Designing a nanobody against a Brevibacillus glutaredoxin

The nanobody covers a patch of helix, loop and strand on a glutaredoxin family protein from Brevibacillus, where exposed leucine, methionine and valine side chains lie beside glutamates and an arginine. All structures and binding changes described here come from a computer model's assessment of predicted interfaces, not from measurement.

Target sequence: MDAHVFHIRLYGRKGCCLCDDVEARIRWVGRETPLRLELVDITTDPALEEKYMLTIPVVEIDGEEAFVSVTGIMTEEELREELARRKRR

Starting nanobody: QVQLQESGGGLVQAGGSLRLSCAASGYTYNIQVYGWYRQAPGKEREFVAAIDRLGIPNYADSVKGRFTISRDNAKNTVYLQMNSLKPEDTAVYYCAAVALRRRRVYKYWGQGTQVTVSS

Structure prediction before any mutation:
Amino acid sequence: MDAHVFHIRLYGRKGCCLCDDVEARIRWVGRETPLRLELVDITTDPALEEKYMLTIPVVEIDGEEAFVSVTGIMTEEELREELARRKRR
Amino acid sequence: QVQLQESGGGLVQAGGSLRLSCAASGYTYNIQVYGWYRQAPGKEREFVAAIDRLGIPNYADSVKGRFTISRDNAKNTVYLQMNSLKPEDTAVYYCAAVALRRRRVYKYWGQGTQVTVSS
Repeated sequence: MDAHVFHIRLYGRKGCCLCDDVEARIRWVGRETPLRLELVDITTDPALEEKYMLTIPVVEIDGEEAFVSVTGIMTEEELREELARRKRR
Repeated sequence: QVQLQESGGGLVQAGGSLRLSCAASGYTYNIQVYGWYRQAPGKEREFVAAIDRLGIPNYADSVKGRFTISRDNAKNTVYLQMNSLKPEDTAVYYCAAVALRRRRVYKYWGQGTQVTVSS
């Protein structure tokens, strides 16, 4: 009965245009699928910087890493598919 | 499966220059991103620079304008040209590489090369 609200963290940094693009895609999907978006600036935490700087933007969904950016960045369709997959769990 | 070997570190006076190299060997076909990090005594390892497969660089603010990252894909080697060196640049410099293999992301580290900048 109650709709699940996905908790999405976007790991990135100021001045990251790809991070801005991914933020916009998450917010667009959020118009149709309940989600809460948290932006995390990895430059404020040396452990996050070491872990993620070479692969930002990184998208975490409900505490689980879902997308990293190596050859491209997450598309809206990829996010829709992943959220649908997690609903069926 | 990927080994990274840094070279070119040493002692240099402030204002001087050094060029670091990092040679990748093993299964290097899938390396997408190279990076440099550094760790000064008593500090956490920090990002310095990265370069993707297309040659697009990204720099930490503290080194922007002084350091230049480049890559030679034919030699599987990444370089860090360090100019206008400061004592604050003293650290062990580590090469890193990110590869995509069978839809999984792998990160590899070199052993590090010491850079010491004297005033």

Numbering is sequential along each chain, not by antibody convention. Substitutions are always in the binder, and each variant is compared with the parent sequence, the best design so far.

Q: One variant has glutamine in place of Gly35 and Val105, tyrosine in place of Asn58, and glutamate in place of Val98. In CDR3, Val98 rests against target Leu54, Thr55 and Val70, and Val105 shares that valine. How is predicted binding affected?

A: Negatively, by a wide margin. No reliable pose emerges, possibly because polar groups replace the cover on a hydrophobic patch.

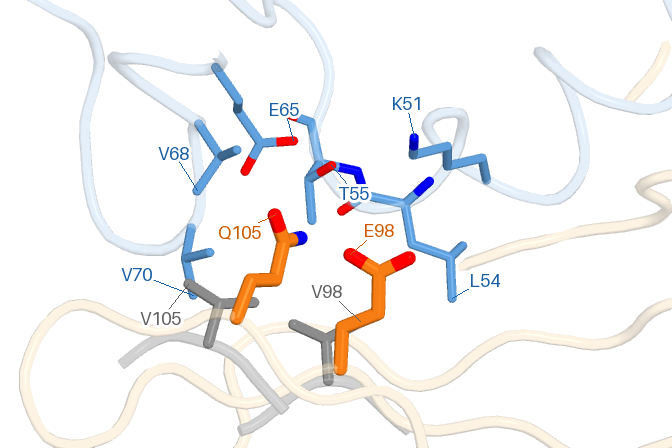
Glutamate for Val98 and glutamine for Val105, overlaid on the parent pose near target Leu54 and Val70, with old side chains grey, new ones orange and target residues blue. Here and below, any dashes link polar atoms that lie close in one sampled model; the description keeps to bonds found in a majority of the models.

Q: Binder Lys107 hydrogen-bonds to the backbone of target Glu50, while Arg102 and Tyr106 lack lasting contacts. True or false: leucine in place of Val98, glycine for Arg102, isoleucine for Tyr106 and proline for Lys107 strengthen binding.

A: False; predicted binding gets much weaker. The pose is uncertain, though proline cannot supply lysine's hydrogen bond.

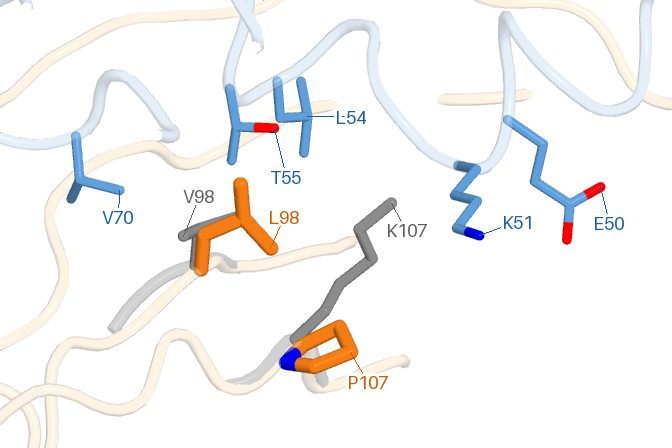
Leucine for Val98 and proline for Lys107, overlaid on the parent pose near target Glu50 and Leu54.

Q: Binder Tyr34, in CDR1, has no regular target contact. Categorise tryptophan in place of Tyr34: affinity-enhancing, affinity-reducing or affinity-neutral.

A: Affinity-enhancing in the model, so Trp34 joins the parent sequence. It only brushes target Leu54, which hardly explains the gain.

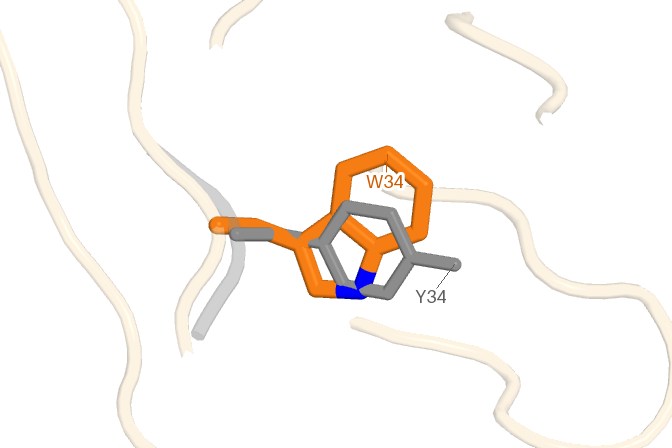
Tryptophan in place of Tyr34, with no target residue near enough to draw.

Q: Binder Gln32 lies against target Val70 and Thr71, and Asn58 now hydrogen-bonds to target Arg13. Is binding diminished with glutamate in place of Gln32, tyrosine for Asn58 and proline for Val105?

A: Yes, predicted binding is greatly diminished, with no dependable pose. Added charge near target Val70 or a kinked CDR3 could be responsible.

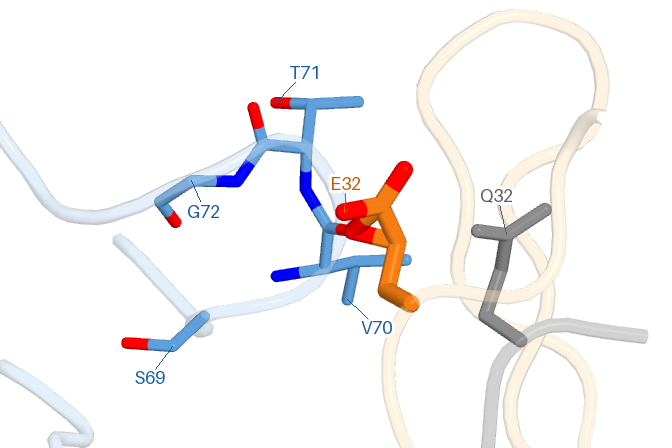
Glutamate in place of Gln32, beside target Val70 and Thr71.

Q: With only leucine in place of Gln32, the CDR1 neighbour of target Val70 and Thr71, is this a worse binder than the parent sequence?

A: Yes, it is predicted to bind worse. Leucine touches the same pair, so the contacts leave the loss unexplained; glutamine's polar tip may suit this spot better.

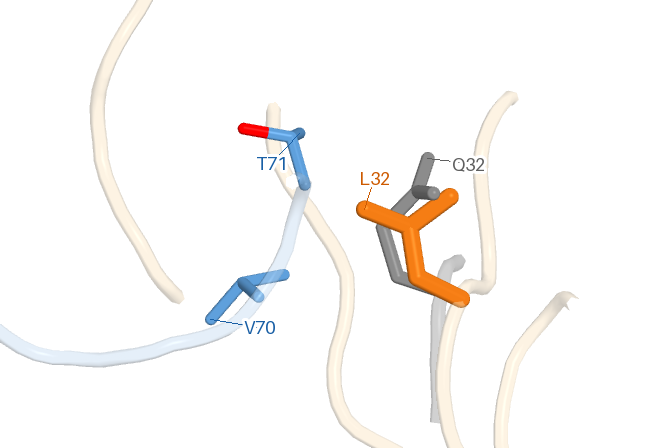
Leucine in place of Gln32, beside target Val70 and Thr71.

Q: How does tyrosine in place of Asn58, the CDR2 partner of target Arg13, change affinity on its own?

A: The model says it probably lowers it. The ring finds no stable contact here, so the lost hydrogen bond seemingly goes uncompensated.

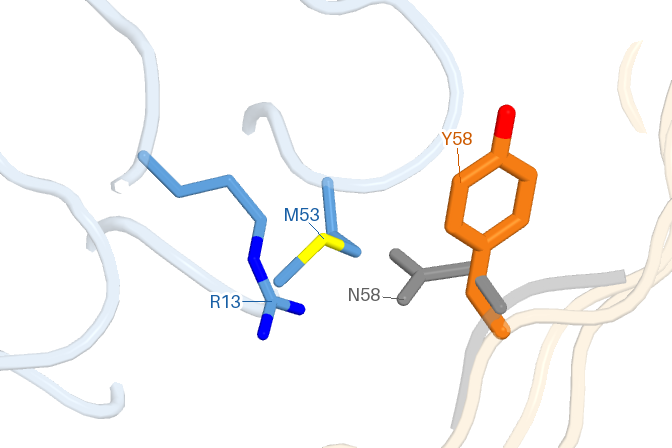
Tyrosine in place of Asn58, near target Arg13 and Met53.

Q: Binder Ala50 grazes target Leu54, and Leu100 grazes target Thr71. How is binding affected by serine in place of Ala50, proline for Leu100, alanine for Val105 and asparagine for Lys107?

A: Negatively, with a steep predicted fall and no convincing pose. Shorter side chains at 105 and 107 may no longer reach target Val70 and Glu50.

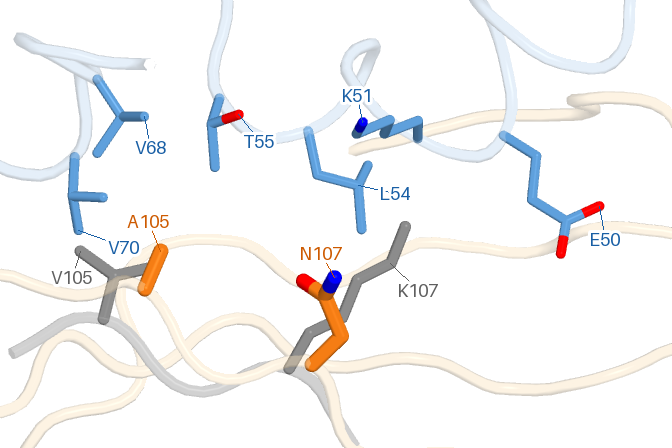
Asparagine for Lys107 and alanine for Val105, overlaid on the parent pose near target Glu50 and Val70.

Q: Binder Gly35 skims target Leu54, and Arg53 skims target Val70 and Thr71. True or false: leucine in place of Gly35, isoleucine for Arg53, glutamine for Asn58 and asparagine for Lys107 strengthen binding.

A: False; computed binding is far weaker, and the placement is unclear. Changing the hydrogen-bonding residues at 58 and 107, or crowding position 35, could contribute.

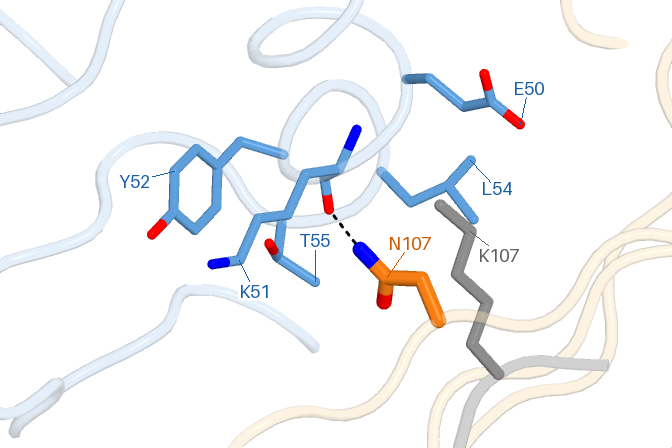
Asparagine in place of Lys107, near target Glu50 and Lys51.

Q: Binder Ala96 just reaches target Leu54. Categorise valine in place of both Ala96 and Leu100, plus asparagine for Lys107: affinity-enhancing, affinity-reducing or affinity-neutral.

A: Strongly affinity-reducing, by prediction. Val96 and Val100 settle against target Leu54 and Val70 respectively, but Asn107 loses the bond to target Glu50, and Val98 leaves target Thr55. These losses apparently outweigh the new packing.

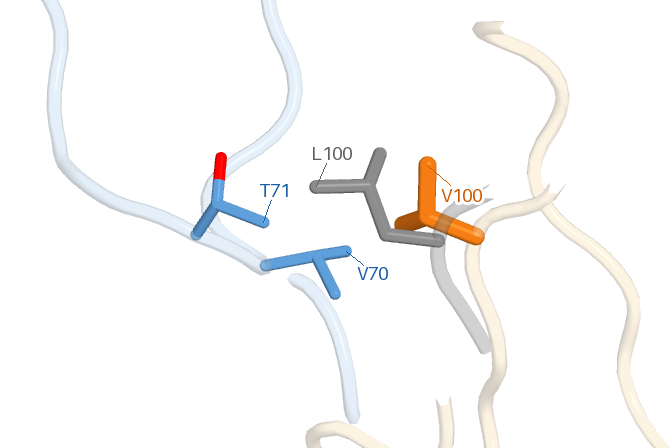
Valine in place of Leu100, near target Val70 and Thr71.

Q: Is binding diminished with just arginine in place of Lys107, which bonds to the backbone of target Glu50?

A: Yes, it is diminished in the model. Arginine merely brushes target Lys51, Thr55, Glu65 and Val68. The charge is preserved, suggesting that lysine's particular fit to the backbone matters.

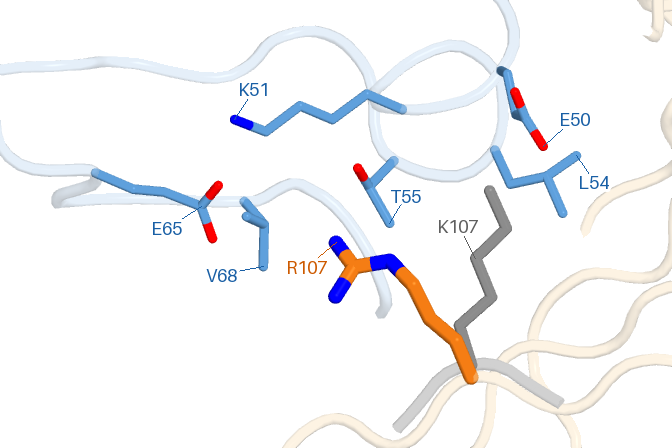
Arginine in place of Lys107, near target Glu50, Lys51 and Glu65.

Q: In CDR1, binder Val33 presses on target Leu54. With tyrosine in place of Val33, is this a worse binder than the parent sequence?

A: Yes, it is expected to bind far worse. No trustworthy pose is found; the ring is probably too large for the space.

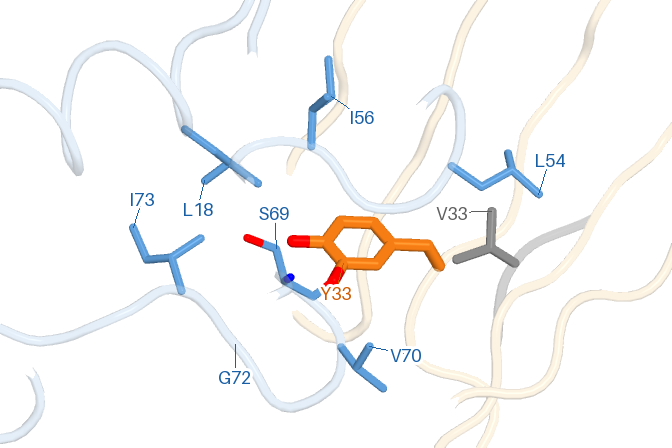
Tyrosine in place of Val33, near target Leu54, Ile56 and Val70.

Q: Binder Gly35, Ala96 and Val98 all border target Leu54. How do alanine in place of Gly35, aspartate for Asn58, arginine for Ala96 and serine for Val98 change affinity?

A: They are predicted to lower it sharply, leaving the pose unresolved. A bulky charge and a small polar group would plausibly make poor neighbours for leucine.

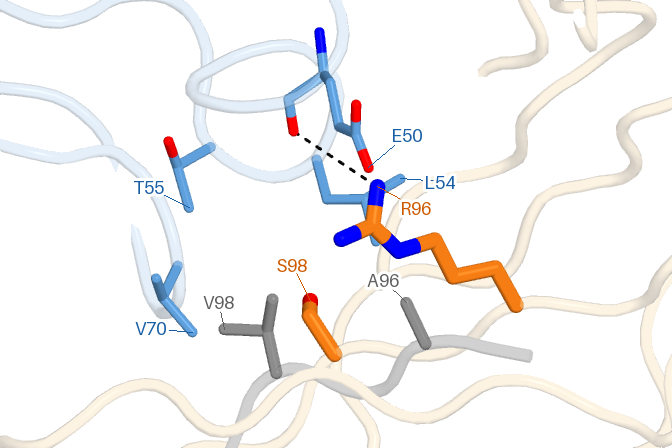
Serine for Val98 and arginine for Ala96, near target Leu54 and Thr55.

Q: Binder Val33 meets target Leu54, Asn58 bonds to target Arg13, and Arg101 has no lasting partner. How is binding affected by threonine in place of Val33, tyrosine for Asn58 and isoleucine for Arg101?

A: Positively, the model predicts, and all three enter the parent sequence. Thr33 keeps target Leu54, Tyr58 lies against target Cys16 and Met53, and Ile101 stays clear. Binder Arg53 gains a hydrogen bond to the backbone of target Val70, and the backbone of binder Tyr59 gains one to target Arg13. Tyrosine alone was unfavourable, so its companions may reposition it or outweigh its cost.

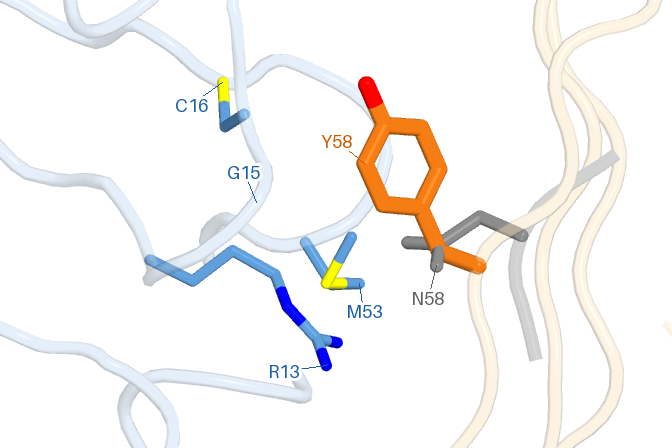
Tyrosine in place of Asn58, near target Arg13, Cys16 and Met53.

Q: Binder Gln32 and Val105 both touch target Val70, and Thr33 touches target Leu54. True or false: glutamate in place of Gln32, valine for Thr33 and alanine for Val105 strengthen binding.

A: False; modelled binding gets much weaker, without a settled pose. Valine served at 33 earlier, which casts suspicion on the substitutions around target Val70.

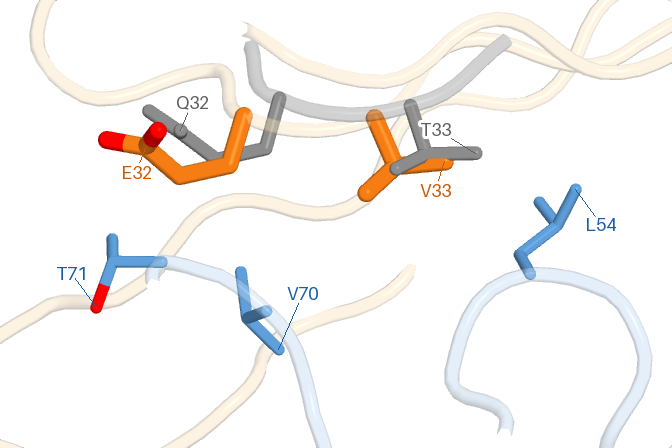
Glutamate for Gln32 and valine for Thr33, near target Leu54, Val70 and Thr71.

Q: Binder Ala50 lightly touches target Leu54, while the binder's own Tyr29, Leu54 and Ile56 make no consistent contact. Categorise serine in place of Tyr29, methionine for Ala50 and aspartate for both Leu54 and Ile56: affinity-enhancing, affinity-reducing or affinity-neutral.

A: Affinity-enhancing, as computed, and all four are kept. Met50 nestles against target Leu54, although Arg53 loses its hold on target Val70 and Thr71, and binder Glu44 nears the like-charged target Asp45. Fuller hydrophobic packing is a plausible cause, but methionine is not tested alone.

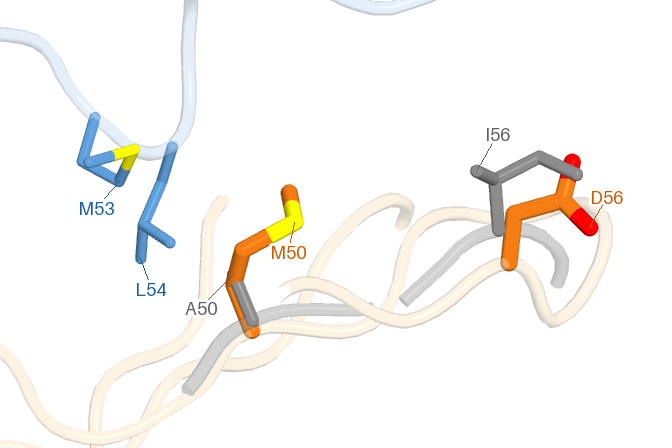
Methionine for Ala50 and aspartate for Ile56, with target Met53 and Leu54.

Q: Binder Tyr58 now rests on target Arg13 and Met53. Is binding diminished with valine in place of Thr33, leucine for Gly35, asparagine for Arg53 and arginine for Tyr58?

A: Yes, predicted binding is severely diminished. The pose is unreliable, but repulsion from target Arg13 or crowding near target Leu54 could explain the drop.

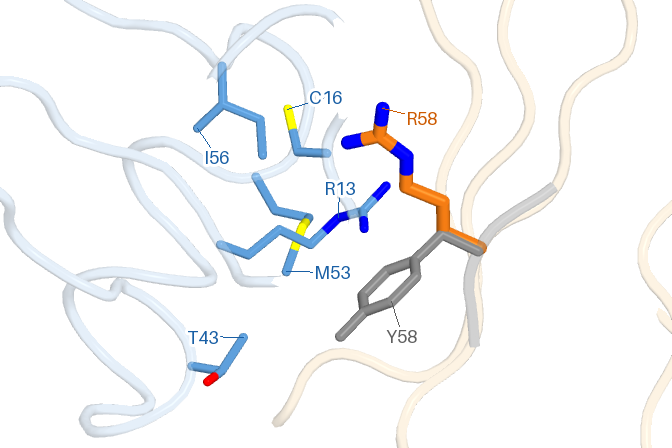
Arginine in place of Tyr58, overlaid on the parent pose near target Arg13 and Met53.

The best design carries Ser29, Thr33, Trp34, Met50, Asp54, Asp56, Tyr58 and Ile101. It is predicted to bind far better than the start, with moderate confidence in its interface.

Final nanobody: QVQLQESGGGLVQAGGSLRLSCAASGYTSNIQTWGWYRQAPGKEREFVAMIDRDGDPYYADSVKGRFTISRDNAKNTVYLQMNSLKPEDTAVYYCAAVALIRRRVYKYWGQGTQVTVSS

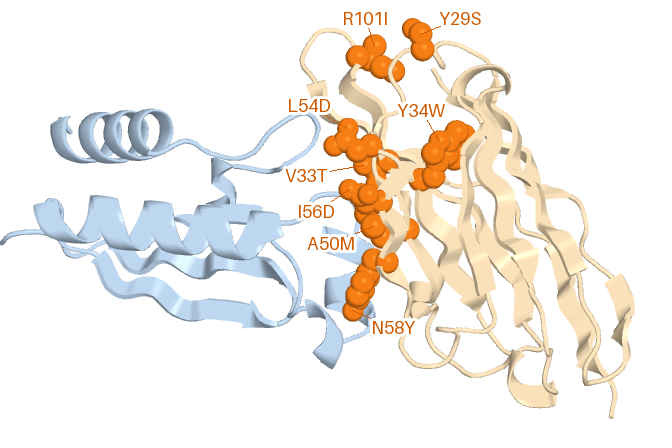
The final complex, with the target pale blue, the binder pale orange and substituted side chains as orange spheres.

The predictions favour a close, uncharged fit around target Leu54 and Val70, supplied by binder Gln32, a compact Thr33, and hydrophobic Met50, Val98 and Val105. They favour tryptophan at 34, and lysine at 107 to reach the backbone of target Glu50. Binder framework residues Tyr37, Arg45, Phe47 and Trp109 hold the helix around target Glu49 and Glu50, while Tyr58 covers target Arg13 and Met53 but is favoured only alongside other substitutions.

They argue against a large ring at binder position 33, leucine at 32 and even arginine at 107. Charge at 32, polar residues at 98, bulk at 35 and prolines in CDR3 also look risky, though that evidence comes only from combined substitutions.